Interviewer: The target is a glycosyltransferase from Kocuria: MAHWGPVSPRTVYVPNVAEPDSKPRPTKGADEPLVLAGAGRLTAQKDPVFFAETVQAIRDAGFRVAPIWVGGGDEKVEQLFRDYGIKVTGWIAHDQVQEQLKTADVYLHTARWEGFPITVLEAAANHIPVIVRRIRVFDDSGLPLVVDTPQDVAARWNEIVDPETRDHLCGWSQQALWENCRKVQRDRLCEIYGVHVPLLEKKALGAPSTP

The starting design is a 75-residue minibinder: SELEEAEEELREMLEFLAENSPQYIELIEEAIEEGDEELARKLIKRFTGFLEDMEEEIPKVLEKIREAREAEEAQ

Predicted complex (target, then binder):
Amino acid sequence: MAHWGPVSPRTVYVPNVAEPDSKPRPTKGADEPLVLAGAGRLTAQKDPVFFAETVQAIRDAGFRVAPIWVGGGDEKVEQLFRDYGIKVTGWIAHDQVQEQLKTADVYLHTARWEGFPITVLEAAANHIPVIVRRIRVFDDSGLPLVVDTPQDVAARWNEIVDPETRDHLCGWSQQALWENCRKVQRDRLCEIYGVHVPLLEKKALGAPSTP
Amino acid sequence: SELEEAEEELREMLEFLAENSPQYIELIEEAIEEGDEELARKLIKRFTGFLEDMEEEIPKVLEKIREAREAEEAQ
């Protein structure tokens, strides 16, 4: 094949299997706000208003939050985020996206539609608790926290600040993604994400050797 | 403009549909050929969910376009 992608080639990173020693995250003090991350291009698909309103709903419920968006968009959307006190990284290389996501205490996926939710898989693989906005592509996915509104997130925030609750959200997200990719996962994750590159070698796609 | 923003949203949605649908179809066909009925059902469910999400959202964008055009024509 002389050329990998047509117009906008997608490089799909499928993370290695979650480490078997997923220890509870350290308990944050009362004065330490959780880092809430979103990610991706700031387009209508990601619904930046939903993310910003979630941040505000958490604050309106009396909680502190440290919001960050990993990615960027046009100036109008980035100004909206600045008005809400949301840190925006701007465009960064894919490996730096992973490093930023690793600093998050919770990942919120706000998309209004998805084909293949790469960022959710990346968050799960890095042991990051995941909250997804309900869309039909996630029906029966087994994701442990699916929300309809920004207020739904805020209503659960007092539970989410508990590190054991966050650990359960992390473990369920990863398990749900593995079960959705069952027997095919090790050899076929590349095809689900439409990418055939050396980064997705069988070793990198394999499930961990768990007991 | 609001019209340009709404038109870009529609383009983004159509690009997603065109990019993802063949991938789903190929994966479903492969699962069927392998006799993996459970995987095929899961993929069909995901594809159906994707199509239904797009079907719900497209009319909203078309209404945005219609309203933006009327606003520009009203001066």

How does it sit?

Designer: Every structure and outcome here is a computed prediction, untested by experiment. Two binder helices lie across the target's loop from R112 to F116. Binder M13, F16, Y24, F50 and M54 pack against that loop, while acidic residues on the second helix pair with target R112 and R136. This is our first template, the design we edit until a better one replaces it.

Interviewer: If we make D36->K/R46->Y, do we lose affinity?

Designer: Yes, predicted affinity falls. Binder R46 hydrogen-bonds to target N180 and the backbone of D139 and D140, whereas tyrosine only rests against N180. The binder also loses some packing on target F116. Loop position 36 grazes target K183 either way, so I suspect the tyrosine.

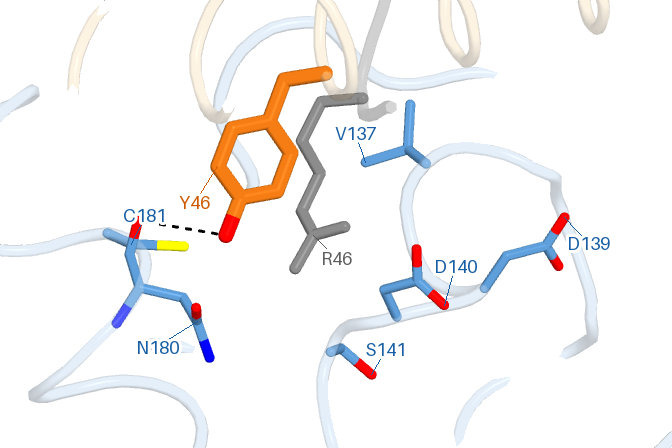
R46->Y near target D139, D140 and N180, with the old side chain gray, the new one orange and target residues blue. Each close-up shows one of several predicted models, with close polar atoms joined by dashes; some don't hold up in repeat predictions, and the text doesn't count them.

Interviewer: Is the K45->N/F50->H variant expected to bind less well than the template?

Designer: Yes, much weaker binding is predicted, and no reliable pose emerges. Binder K45 had a salt bridge to target D140, and F50 lay against target E114 and G115. Losing the charge or making the ring polar could each be responsible.

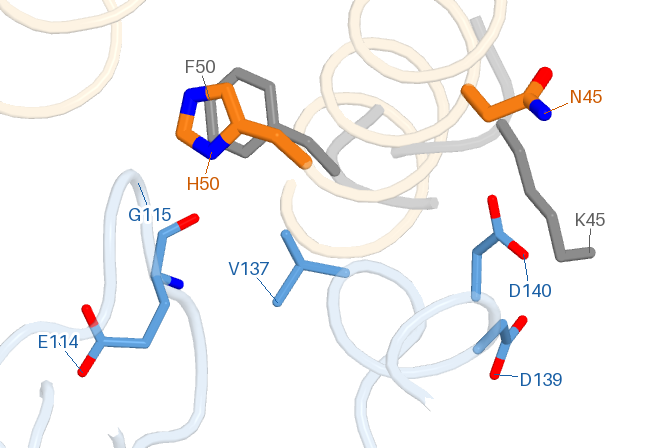
K45->N/F50->H with target E114, G115 and D140.

Interviewer: Does Q23->M/R46->K weaken the interaction?

Designer: Yes, the modelled interaction weakens. Methionine touches target F116 just as glutamine did. Lysine hydrogen-bonds to target S141 and the V137 backbone, but drops arginine's bonds to D139, D140 and N180. Positive charge alone may not suffice there.

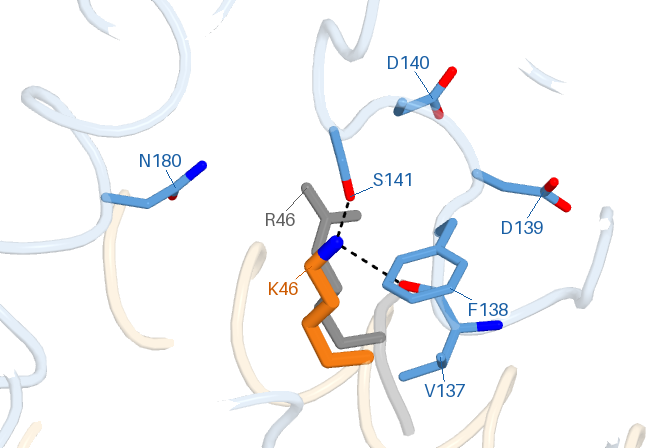
R46->K with target V137, D140, S141 and N180.

Interviewer: If the binder carried E34->R/E38->Q, would binding get stronger?

Designer: No, predicted binding stays about the same. Neither glutamate has a lasting target contact, and the new arginine only brushes target V184.

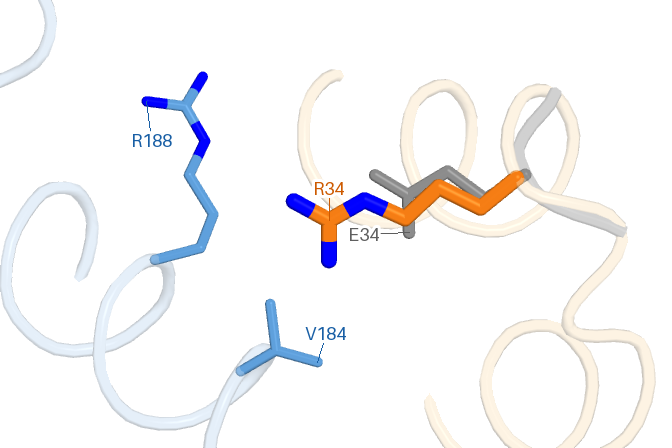
E34->R near target V184 and R188.

Interviewer: If we make M13->Y/F50->L, do we lose affinity?

Designer: Yes, computed affinity falls, and the pose becomes uncertain. Binder M13 sat against target W113, and F50 against target E114 and G115. Tyrosine may crowd the tryptophan, or leucine may cover the loop less well than a flat ring.

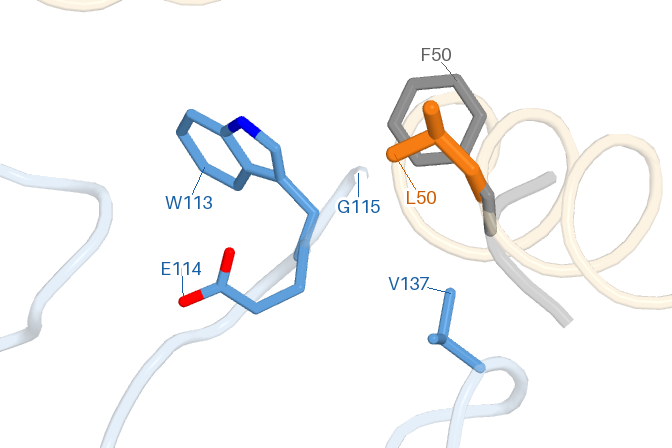
F50->L with target W113, E114 and G115.

Interviewer: Is weaker binding expected from E12->M/E30->R?

Designer: No, comparable binding is predicted, in a shifted pose. Methionine still touches target T43 without glutamate's hydrogen bond, and position 30 gives up its salt bridge to target R188. Neither polar contact looks essential.

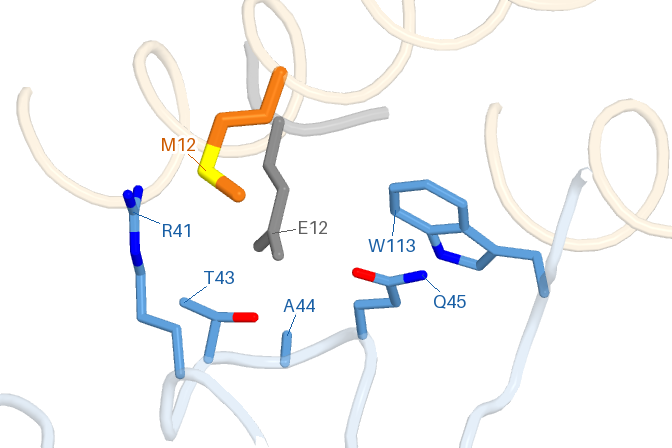
E12->M with target T43, A44 and Q45.

Interviewer: Does L27->K/G49->A weaken the interaction?

Designer: No, the predicted interaction tightens, and this becomes the template. Binder G49 hardly reached target R136 and V137, while alanine packs against both and generally favors a helix. Lysine keeps leucine's contact with target F116 and trades I192 for L189. The binder repositions, shedding contacts at Q23, E30 and L39, and I cannot divide the credit between the edits.

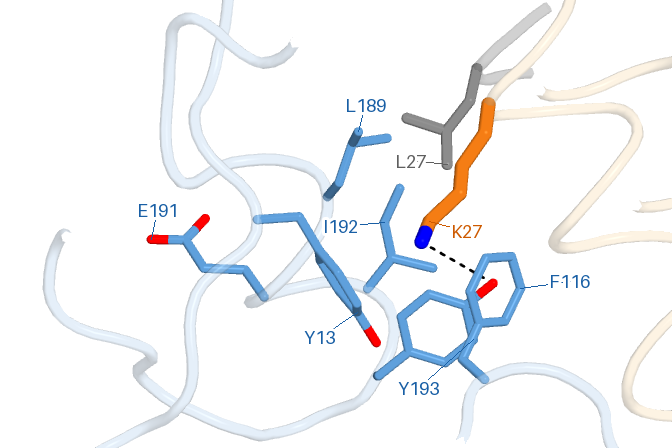
L27->K with target F116, L189 and I192.

Interviewer: With A49->W/F50->S, would binding get stronger?

Designer: No, it is predicted to weaken. Tryptophan extends alanine's contacts to target D139 and D140, but serine scarcely reaches target E114, where the phenyl ring rested. The binder moves, and its K27 leaves target F116. Added bulk at 49 apparently does not make up for the missing ring.

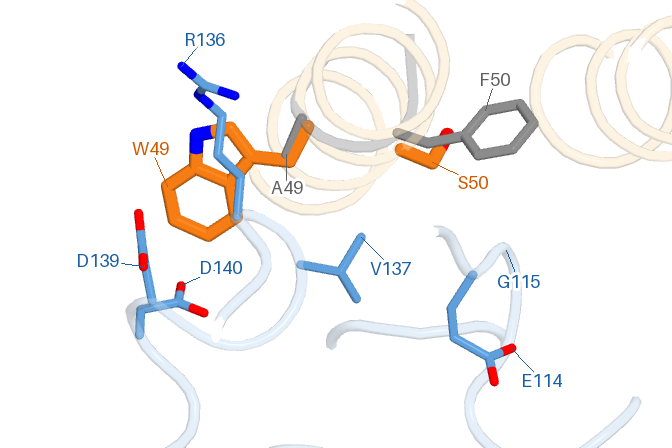
A49->W/F50->S with target E114, R136, V137 and D140.

Interviewer: If we make D36->W/R46->Y, do we lose affinity?

Designer: Yes, modelled affinity falls. Position 36 stays clear of the target. Tyrosine swaps arginine's hydrogen bond to target N180 for packing on V137, and the shifted binder loses contacts with target F116 and W113. Both variants with Y46 fare worse, suggesting that the ring fits poorly.

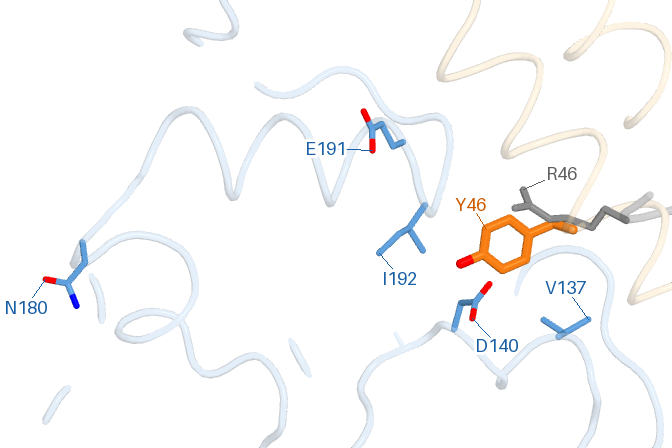
R46->Y with target V137, D140 and N180.

Interviewer: Would the E30->P/D36->S variant be expected to bind less well than the template?

Designer: No, similar binding is expected. Binder E30 only skimmed target R188, and neither new residue engages the target. As the pose adjusts, binder N20 and Q23 meet target G115 and F116. Proline usually strains a helix, but no net cost shows here.

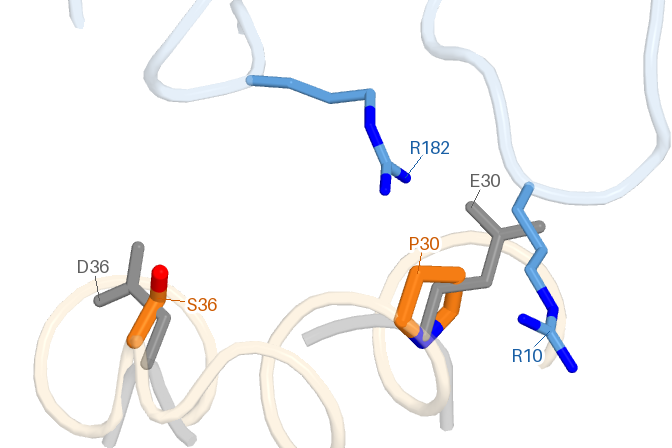
E30->P/D36->S with target R10 and R182, the old binder overlaid on the new pose.

Interviewer: Does E38->I/F50->W weaken the interaction?

Designer: Yes, the computed interaction weakens. Position 38 remains out of contact. Tryptophan touches target G115 as well as phenylalanine's partner E114, but the pose moves. Its double ring may be too large, though isoleucine could also contribute.

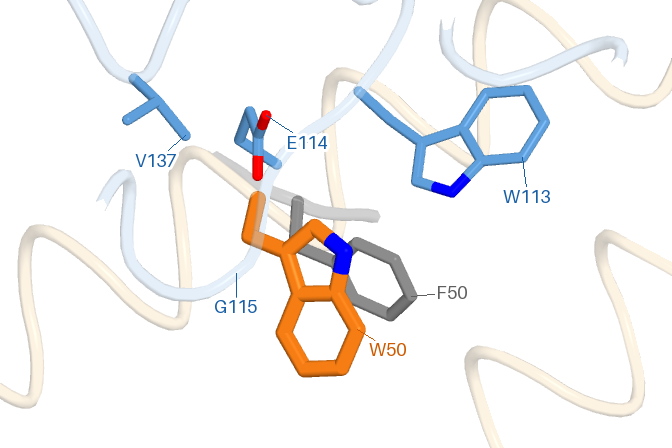
F50->W with target W113, E114 and G115.

Interviewer: If the binder carried K27->L/F50->Y, would binding get stronger?

Designer: No, expected binding is about the same, with a shift in pose. Leucine keeps target F116 and exchanges L189 for R188 and I192. Tyrosine covers target E114 and adds G115, so a six-membered aromatic ring seems to suit position 50. This also hints that A49 mattered more than K27 earlier, although tyrosine confounds the comparison.

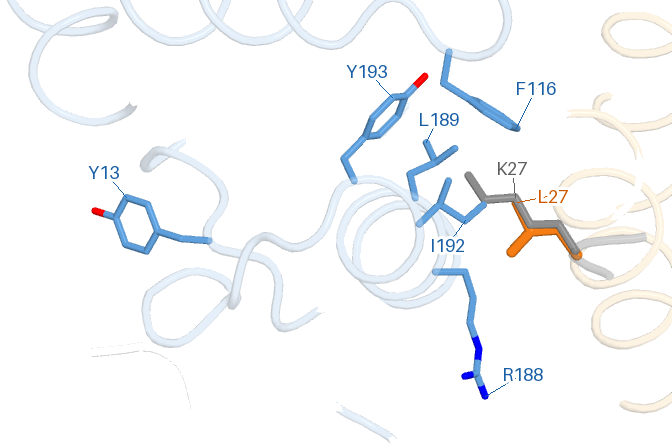
K27->L with target F116, R188, L189 and I192.

Interviewer: If we make E5->M/E26->R, do we lose affinity?

Designer: Yes, predicted affinity falls and the pose changes. Neither position holds a target contact before or after, so the contacts leave this unexplained.

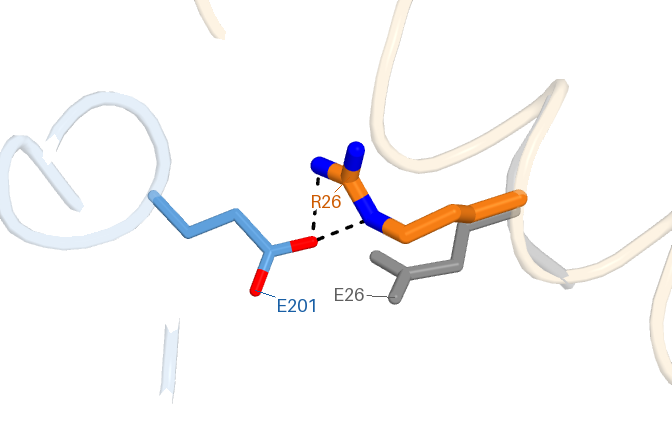
E26->R with target E201, the old binder overlaid on the new pose.

Interviewer: Is weaker binding predicted for M13->A/E19->Q?

Designer: No, better binding is predicted, and we carry both edits forward. Alanine still packs against target W113, and position 19 stays off the target. A smaller side chain may accommodate the tryptophan more easily, but removing the charge at 19 could matter too.

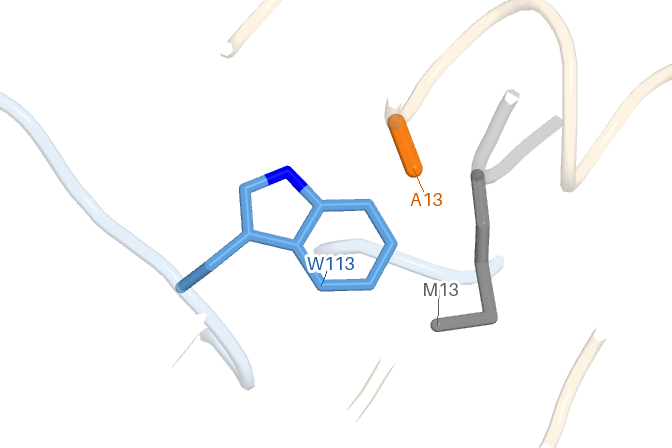
M13->A beside target W113.

Interviewer: Does F16->K/K45->R weaken the interaction?

Designer: Yes, the predicted interaction weakens sharply, leaving no trustworthy pose. Binder F16 covered target Q45 and W113 through G115, where a lysine charge may be costly to bury. Arginine could in principle keep K45's salt bridge to target D140, but I cannot clear either edit.

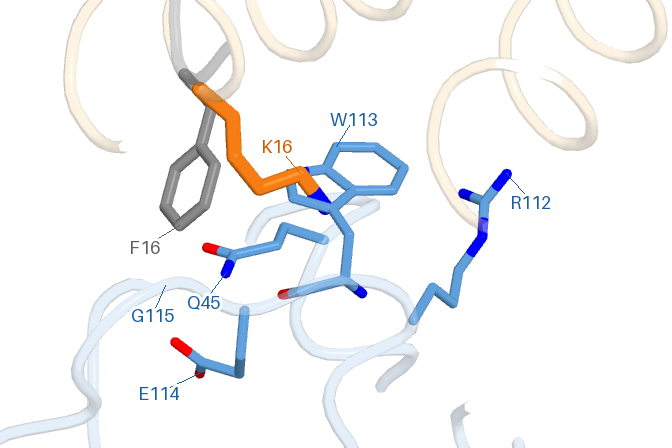
F16->K with target Q45, W113, E114 and G115, the variant overlaid on the earlier design's pose.

Interviewer: With E30->S/E34->L, would binding get stronger?

Designer: No, modelled binding stays much the same. Binder E30's salt bridge and E34's glancing contact, both with target R186, disappear, while binder K27 picks up target V184. These peripheral glutamates seem dispensable.

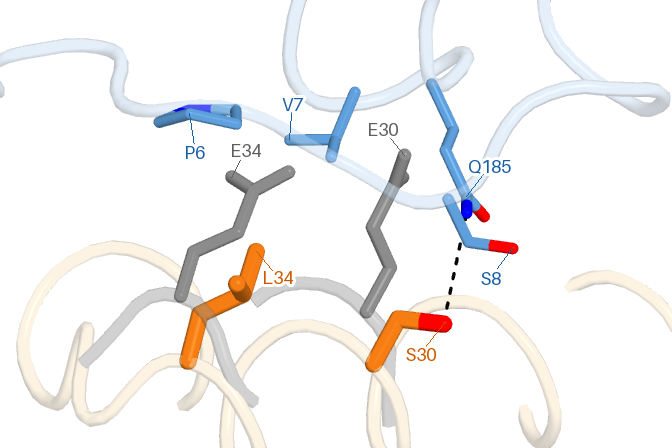
E30->S/E34->L with target P6, V7, S8 and Q185, the old binder overlaid on the new pose.

Interviewer: If we make G35->F/E56->L, do we lose affinity?

Designer: Yes, computed affinity falls. Leucine cannot keep E56's salt bridge to target R136, and as the pose shifts, binder D53 loses its own bridge to that arginine. That is a plausible cause, though replacing glycine at 35, away from the target, could strain the binder's loop.

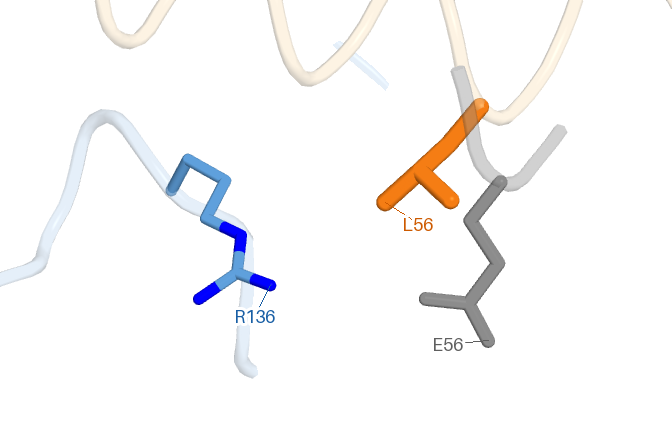
E56->L beside target R136.

Interviewer: Is the F16->S/R46->Q variant expected to bind less well than the template?

Designer: No, better binding is expected, making this the template. Serine gives up phenylalanine's broad coverage but still touches target W113 and now hydrogen-bonds to it. Glutamine leaves arginine's partners, target V137 and N180, to bond with the G115 backbone and pack against K183. In the new pose, binder K27 and L39 reach target V184 and R182. Both edits seem to suit the loop's polar groups, but neither is tested alone.

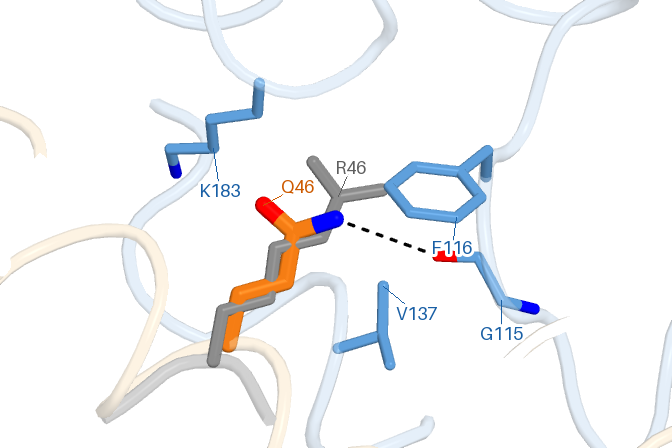
R46->Q with target G115, F116, V137 and K183, the old binder overlaid on the new pose.

Interviewer: Which design is best overall?

Designer: That one, carrying M13->A/F16->S/E19->Q/L27->K/R46->Q/G49->A. It is predicted to bind far better than the start, with a confidently modelled interface.

Its sequence is: SELEEAEEELREALESLAQNSPQYIEKIEEAIEEGDEELARKLIKQFTAFLEDMEEEIPKVLEKIREAREAEEAQ

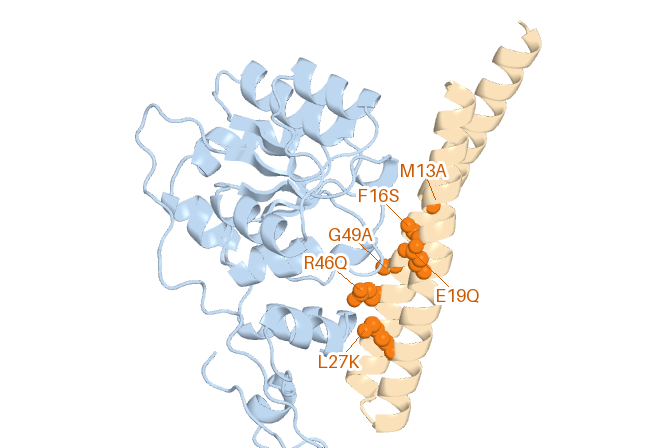
The final complex, with the target pale blue, the binder pale orange and side chains that differ from the start as orange spheres.

Interviewer: What does this target want from a binder?

Designer: The predictions favor a close fit around target W113 through F116, although paired edits make each preference an inference. On the binder, that means alanine at 13, serine at 16 together with glutamine at 46 for hydrogen bonds, and phenylalanine or tyrosine at 50. Binder Y24 and M54, never edited, also contact that loop, and either lysine or leucine at 27 can lie against target F116. Alanine at 49 fits against target R136 and V137.

Around this center, they favor keeping complementary charges: binder D53 and E56 for target R136, binder E9 and E57 for target R112, and binder K45 for target D140. Binder positions 30 and 34 are tolerant.

They disfavor variants with tyrosine at binder position 13, lysine at 16, tyrosine or lysine at 46, leucine at 56, or histidine, leucine, serine or tryptophan at 50. Bigger side chains can touch more of this target and still give weaker predicted binding.